A binder for this site has to solve a problem of mixed chemistry: it must cover hydrophobic side chains on a largely helical surface while accommodating the acidic and basic groups around them. The target is a DUF86 domain-containing protein from Pseudomonadota, and the binder is a 66-residue minibinder. All structures and outcomes here are predicted by computation, and none has been checked by experiment.

Target sequence: MSTEYRIPDYLEKIRGLCLDIQAFIDGVSLEEFLDDKCIENAVAMSLIAMGEIVTVIHHKHPEFLLEHKHIPWKYMRGMRNIIAHGYFELDFEVIYETANESIPELLTQINELIDKLDK

Starting binder: MTREELRKELIEILEKKLGVEESEFSWLVNFAKLASSQSYSSDPPEGMSELERAIVLALDFLEEDE

Modelled complex:
Amino acid sequence: MSTEYRIPDYLEKIRGLCLDIQAFIDGVSLEEFLDDKCIENAVAMSLIAMGEIVTVIHHKHPEFLLEHKHIPWKYMRGMRNIIAHGYFELDFEVIYETANESIPELLTQINELIDKLDK
Amino acid sequence: MTREELRKELIEILEKKLGVEESEFSWLVNFAKLASSQSYSSDPPEGMSELERAIVLALDFLEEDE
């Protein structure tokens, strides 16, 4: 029997992944990132996990994603697919840019959404 | 047409014609850049139309070419 997660549970998992990514690259320059396979893989795996959570939400609660179109759900899924299927051709400079710029934006959006659902 | 004016028109197409929210732009751009690095893909990846991809790549070119 699988454990059934509710939408707030999925959002908390996404938030945790955002916080993990920020911690992984805290104080890490692009040059340091590109030389550290451990950090590269930690960030890449976190992005994969995040996109997988979005895929689960899409299958179980598709109307929820349609109600919150300001969050880049489809591009999070698309990015997961590229990372999972094209890892050996992956441009890690773009992965770093995603971690450094796009993840803080997403974290703000997810926090606002979690706060909205607690009301 | 200036580079700034062209940039504004491309963004307007994304927002008004394709329904892309401004809050999605950084993810769309990085997704498109990541997809472009793949050896065997001349088609847009799943979740991105041909027009979305073309616009994003044009915007990226306009920002980098100074």

At the start, the binder's second helix lays Trp27, Phe31 and Leu34 across a patch that includes the target's Tyr75, Met79 and Ile82. Each round makes substitutions in the best design so far, called the template, and is compared with it.

## Round 1: positions 27 and 66

How is the binder predicted to fare with tryptophan 27 to phenylalanine and glutamate 66 to glutamine? It binds about as the template does, and the template stays. The smaller ring keeps the target's Pro72, Tyr75, Met76 and Met79, but gives up Thr98, Ile103, Leu106 and a hydrogen bond to the Ser102 backbone, which appears dispensable. Position 66 makes no lasting contact either way.

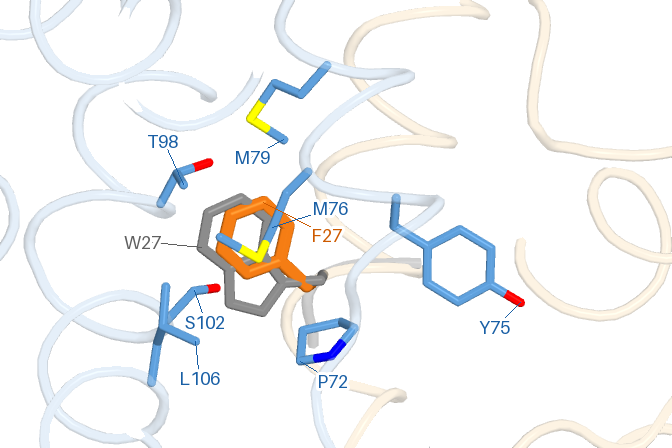
Tryptophan 27 to phenylalanine near the target's Pro72, Tyr75 and Met79, with the old side chain gray, the new one orange and target residues blue. The close-ups each come from a single predicted structure, whose polar contacts are dashed; only those that persist from model to model count as bonds in the text.

## Round 2: position 30

Does asparagine 30 to aspartate gain or lose predicted affinity? Neither, and the template stands. Aspartate preserves the hydrogen bonds to the target's Thr98 and Ser102, which may be why its charge is tolerated near the target's acidic Glu97.

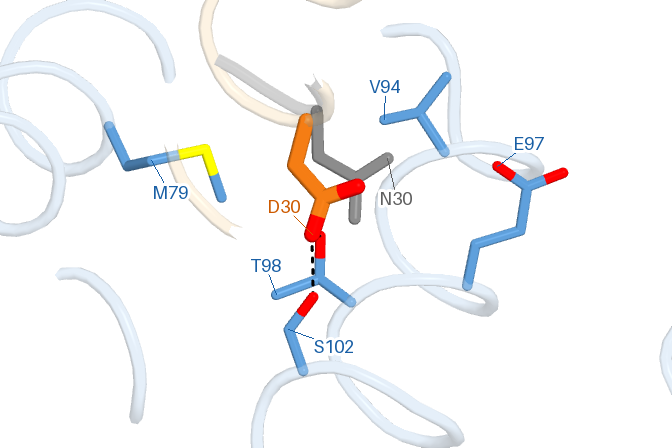
Asparagine 30 to aspartate beside the target's Glu97, Thr98 and Ser102.

## Round 3: positions 28 and 38

Do leucine 28 to alanine and glutamine 38 to arginine make a stronger or weaker predicted binder? A stronger one, which becomes the template. Position 28 still touches the target's Tyr75, and loop position 38 its Ile82. The binder's Met48 now reaches Tyr75 too, perhaps given room by alanine, but neither substitution can be credited separately.

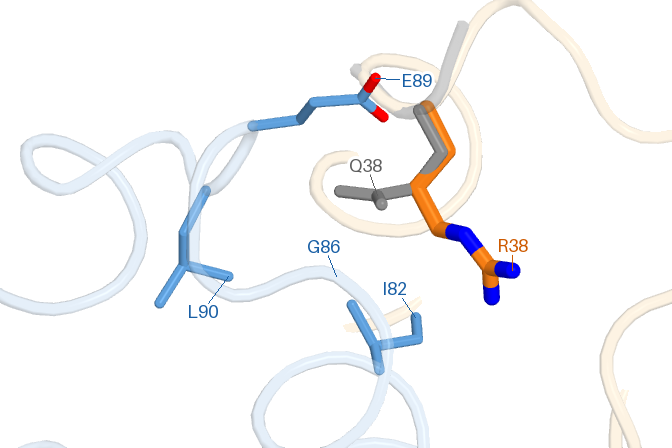
Glutamine 38 to arginine near the target's Ile82 and Glu89.

## Round 4: position 52

How does modelled binding respond to glutamate 52 to lysine, in the third helix? The variant binds more weakly and is set aside. Glutamate forms a salt bridge with the target's Lys74 and a hydrogen bond to its Tyr75. Lysine holds neither, as one would expect when a positive charge faces another.

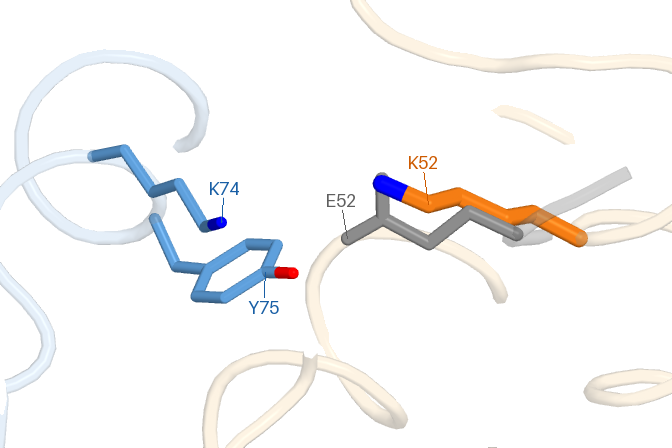
Glutamate 52 to lysine with the target's Lys74 and Tyr75.

## Round 5: positions 6 and 15

Is predicted affinity gained or lost with leucine 6 to methionine and glutamate 15 to alanine? It is lost. Neither first-helix position holds a contact with the target, before or after. Yet the binder's Met48 and Glu52 let go of the target's Tyr75, and Glu52 of Lys74, suggesting an indirect shift in the binder's packing.

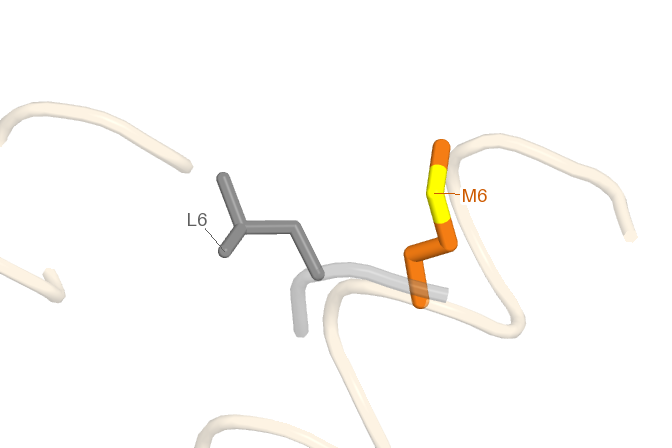
Leucine 6 to methionine, with the old binder superposed on the new pose and no target residue near enough to draw.

## Round 6: position 24

Does glutamate 24 to tryptophan give a stronger or weaker computed binder? A weaker one. Glutamate, early in the second helix, rests against the target's Pro72 and Tyr75. Tryptophan adds contacts from Lys69 to Lys74, including backbone hydrogen bonds, while the binder's Ser23 stops packing against His70. The bulky ring may crowd this edge despite touching more of it.

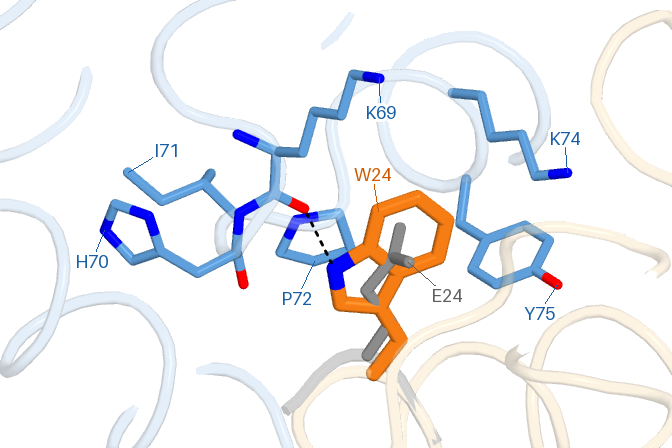
Glutamate 24 to tryptophan along the target's Lys69, His70, Pro72 and Tyr75.

## Round 7: position 20

How tightly is the valine 20 to tyrosine variant expected to bind? More weakly than the template. This loop position keeps its packing on the target's Tyr75 and adds a hydrogen bond to it, but the binder's Glu52 loses its links to Tyr75 and Lys74. The new ring plausibly competes for that space.

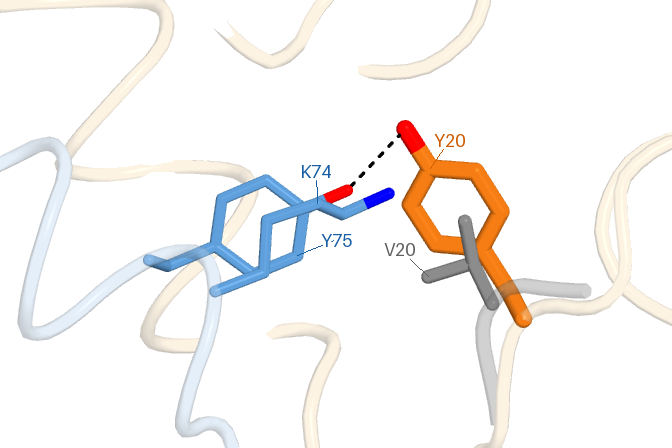
Valine 20 to tyrosine beside the target's Lys74 and Tyr75.

## Round 8: positions 21, 24 and 28

Do glutamate 21 to isoleucine, glutamate 24 to glutamine and alanine 28 to leucine gain or lose predicted affinity? They lose a great deal, and the variant has no reliable placement on the target. In the template, these positions meet the target's Lys69, Pro72 and Tyr75. Removing acids near Lys69 could matter, but there are no dependable new contacts to judge by.

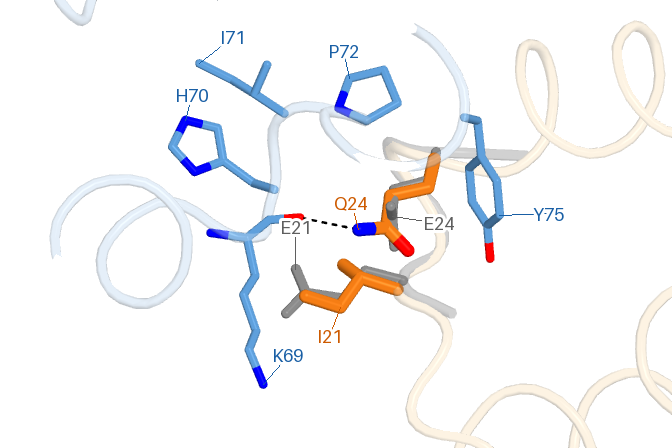
Glutamate 24 to glutamine and glutamate 21 to isoleucine, with the target's Lys69, Pro72 and Tyr75.

## Round 9: position 24

Is the predicted binder stronger or weaker with glutamate 24 to glutamine alone? Neither; it binds equivalently, and the template stays. Glutamine keeps the target's Pro72 and Tyr75, touches Ile71 and hydrogen-bonds to the Lys69 backbone. The charge thus seems optional, and this substitution alone cannot explain the previous round.

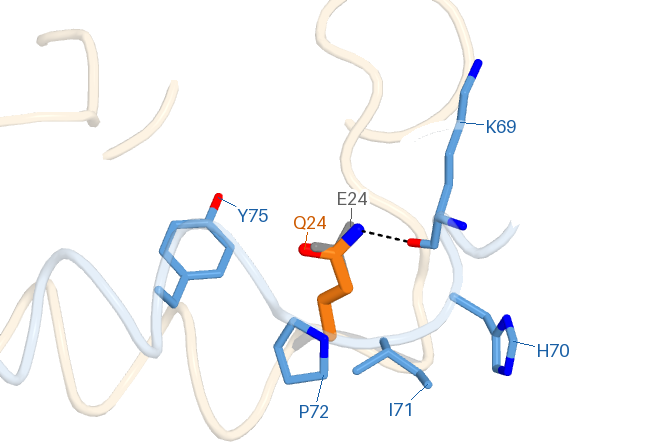
Glutamate 24 to glutamine near the target's Lys69, Ile71, Pro72 and Tyr75.

## Round 10: positions 26, 30 and 46

How is binding predicted to change with serine 26 to valine, asparagine 30 to glutamate and glutamate 46 to alanine? It becomes much weaker. Valine cannot make serine's hydrogen bonds to the target's Ser102 and Glu105. Glutamate 30 drops those to Thr98 and Ser102, which aspartate keeps, and brings its charge near both Glu97 and Glu101. Position 46 loses only glancing contacts, so the helix substitutions are the likelier causes.

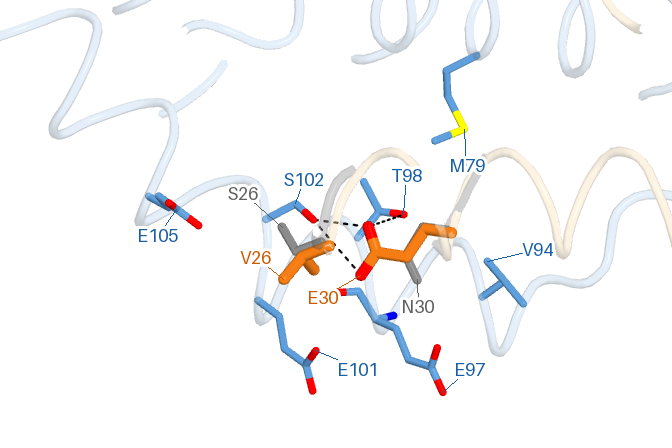
Asparagine 30 to glutamate and serine 26 to valine facing the target's Glu97, Glu101, Ser102 and Glu105.

## Round 11: positions 24, 40 and 46

Does modelled affinity rise or fall with glutamate 24 to arginine, tyrosine 40 to leucine and glutamate 46 to tyrosine? It falls. Arg24 keeps the old packing and bonds to the target's Lys69 backbone. In the binder's loop, Leu40 reaches the target's Ile82, and Tyr46 its His58, Lys74 and Arg77. These gains do not explain the loss, though arginine may suit a lysine-flanked edge poorly.

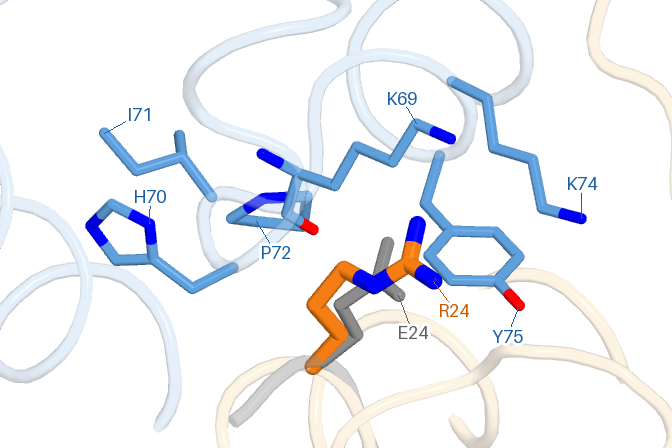
Glutamate 24 to arginine near the target's Lys69, His70 and Lys74.

## Round 12: position 24

Which describes the glutamate 24 to alanine prediction, a stronger binder or a weaker one? A weaker one. Alanine still meets the target's Pro72 and Tyr75, but presumably covers less of them. With glutamine tolerated and tryptophan not, this position seems to prefer a polar side chain of moderate length.

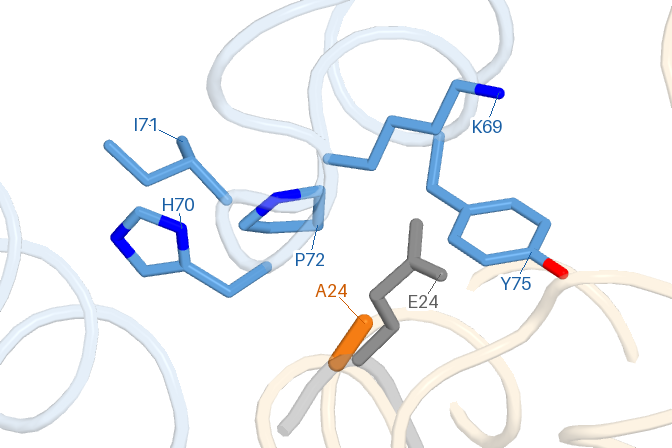
Glutamate 24 to alanine over the target's Pro72 and Tyr75.

## Round 13: positions 28, 38 and 40

How does the binder fare in the model with alanine 28 to leucine, arginine 38 to isoleucine and tyrosine 40 to isoleucine? It binds more weakly. Ile38 extends from the target's Ile82 to Gly86 and Glu89, while position 40 loses its faint touch on His85. Leu28 still meets Tyr75, but the binder's Met48 leaves that residue and its Leu34 leaves Ile82. The result agrees with round 3 without isolating a cause.

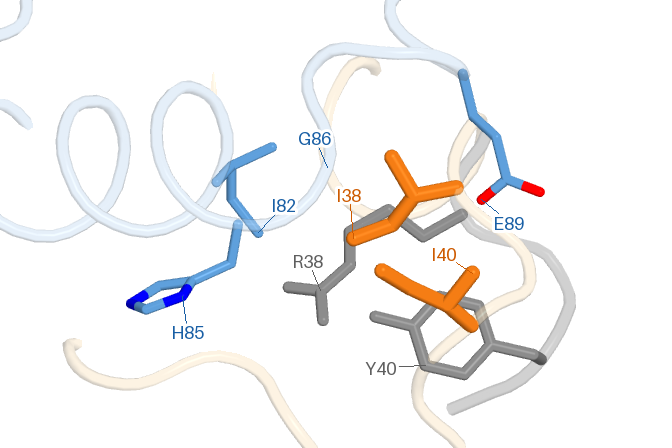
Arginine 38 to isoleucine and tyrosine 40 to isoleucine near the target's Ile82, His85 and Glu89.

## Round 14: position 34

Does leucine 34 to phenylalanine gain or lose computed affinity? It loses affinity. Leucine nestles among the target's Met79, Ile82, Asp91, Val94 and Ile95. The ring picks up Leu90 but leaves Met79 and Asp91, suggesting that a branched aliphatic group fits this hollow better.

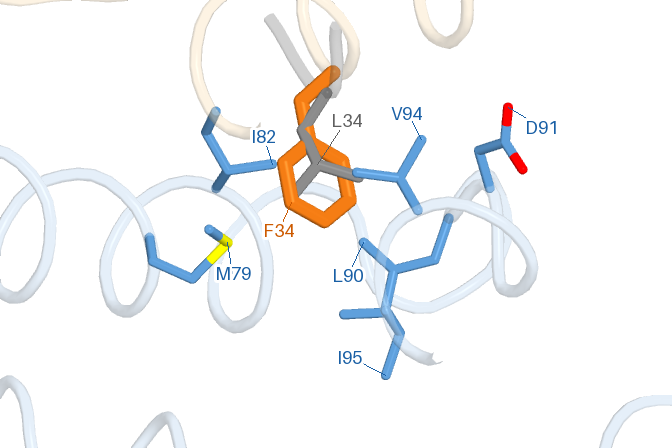
Leucine 34 to phenylalanine among the target's Met79, Ile82, Leu90, Val94 and Ile95.

## Round 15: position 40

Should we expect a stronger or weaker binder from tyrosine 40 to arginine? Neither; predicted binding is equivalent, and the template remains. Tyrosine only grazes the target's His85 and arginine finds no lasting partner, so little seems to depend on this loop side chain.

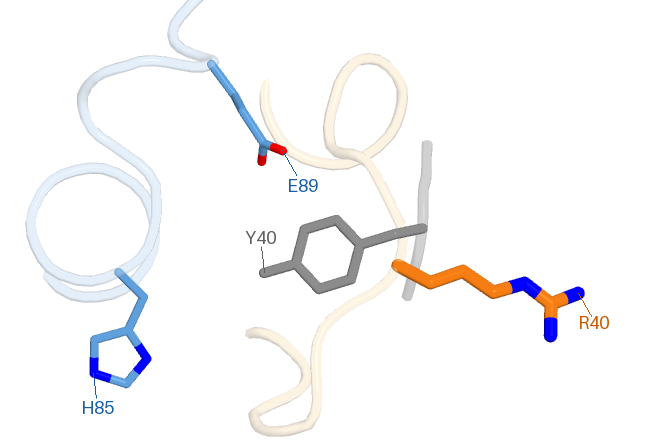
Tyrosine 40 to arginine with the target's His85 and Glu89.

## Round 16: positions 18, 27 and 61

How is binding predicted to respond to leucine 18 to tyrosine, tryptophan 27 to phenylalanine and phenylalanine 61 to tyrosine? The variant binds much more tightly and becomes the template. Positions 18 and 61, previously out of contact, now meet the target's Lys74 and Asn81, respectively. Phe27 retains Thr98 and Leu106, unlike in round 1, and the binder's Leu14 joins the packing on the target's Tyr75. Phenylalanine brings no gain in that earlier setting, so the tyrosines or the combination may be responsible.

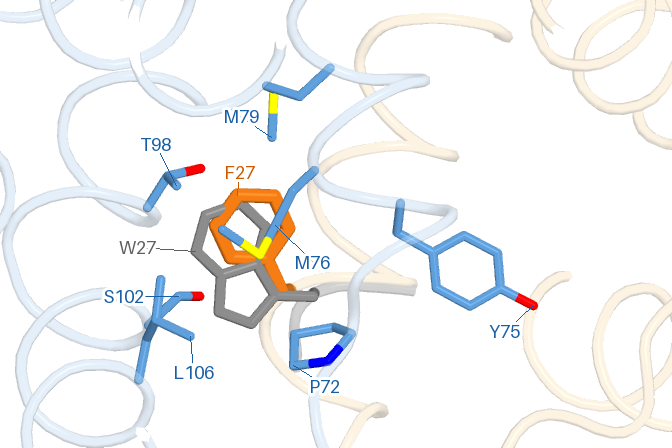
Tryptophan 27 to phenylalanine among the target's Tyr75, Met79, Thr98 and Leu106.

## Round 17: positions 21, 31 and 62

Is predicted affinity gained or lost with glutamate 21 to arginine, phenylalanine 31 to aspartate and leucine 62 to isoleucine? Much of it is lost. Arg21 sets a positive charge beside the target's Lys69. Asp31, despite a hydrogen bond to the Met79 backbone, puts a carboxylate against hydrophobic Met79 and Ile82, where shedding water is probably costly. Ile62 gives up the target's Arg77 and Gly78. Any of these could contribute.

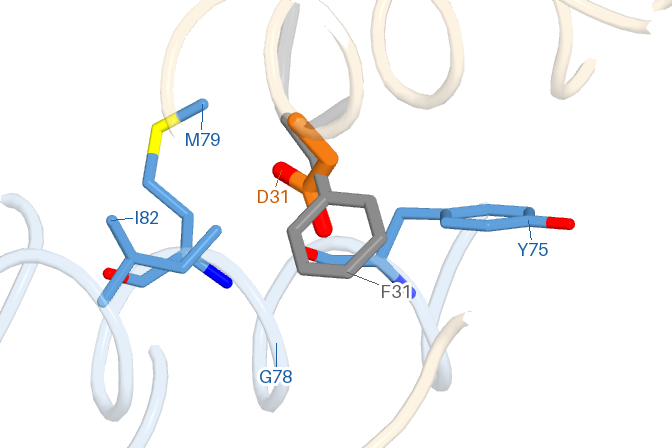
Phenylalanine 31 to aspartate against the target's Tyr75, Met79 and Ile82.

## Round 18: positions 24, 34 and 58

Do glutamate 24 to aspartate, leucine 34 to methionine and alanine 58 to leucine yield a stronger or weaker modelled binder? A far weaker one, for which no trustworthy arrangement emerges. In the template, the binder's Ala58 lies against the target's Ile82 and bonds through its backbone to Asn81. Leucine might not fit there, but reshaping positions 24 and 34 could equally be the cause.

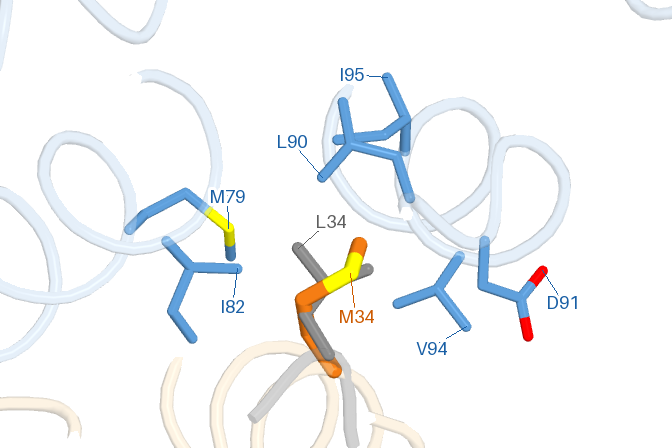
Leucine 34 to methionine with the target's Met79, Ile82, Val94 and Ile95.

## Round 19: position 31

How is the phenylalanine 31 to methionine variant predicted to bind? More tightly, and it becomes the template. Methionine meets the same target residues, Tyr75, Gly78, Met79 and Ile82, and its flexible hydrophobic chain may follow their shape better. The binder's Glu66 gains a salt bridge to the target's Arg77, while the binder's Tyr18, Glu21 and Arg38 lose their packing contacts, so the benefit may not be purely local.

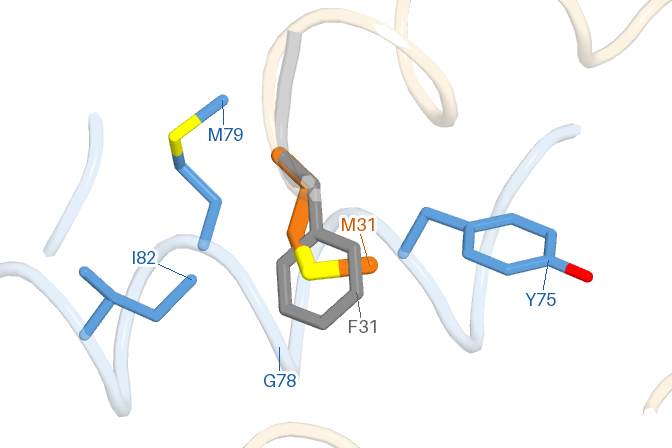
Phenylalanine 31 to methionine against the target's Tyr75, Gly78, Met79 and Ile82.

## What the target asks of a binder

The best design overall is the round 19 template, predicted to bind far better than the start and with a confidently modelled interface. It carries forward Ala28 and Arg38, then Tyr18, Phe27 and Tyr61, and then Met31.

Final binder: MTREELRKELIEILEKKYGVEESEFSFAVNMAKLASSRSYSSDPPEGMSELERAIVLALDYLEEDE

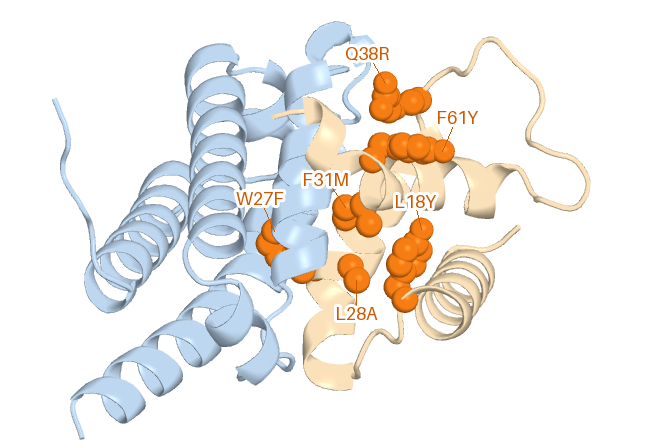
The final complex, with the target pale blue, the binder pale orange and side chains that differ from the start as orange spheres.

The predictions favor a hydrophobic stripe on the binder's second helix: an aromatic ring at 27, flexible methionine at 31 and leucine at 34, together covering the target's Tyr75, Met79 and Ile82. Beside it, they favor glutamate or glutamine at 24 and short hydrogen-bonding side chains at 26 and 30, facing the target's Ser102. Alanine at 28, arginine at 38 and tyrosines at 18 and 61 are supported only in combination, while position 40 appears permissive.

They disfavor bulky rings at 20, 24 and 34, alanine at 24 and lysine at 52. Less certainly, since these substitutions come in groups, they warn against a charge at 31, a long acid at 30, arginine near the target's Lys69 and a larger side chain at 58. Throughout, a side chain's shape and charge seem to matter more than how many target residues it touches.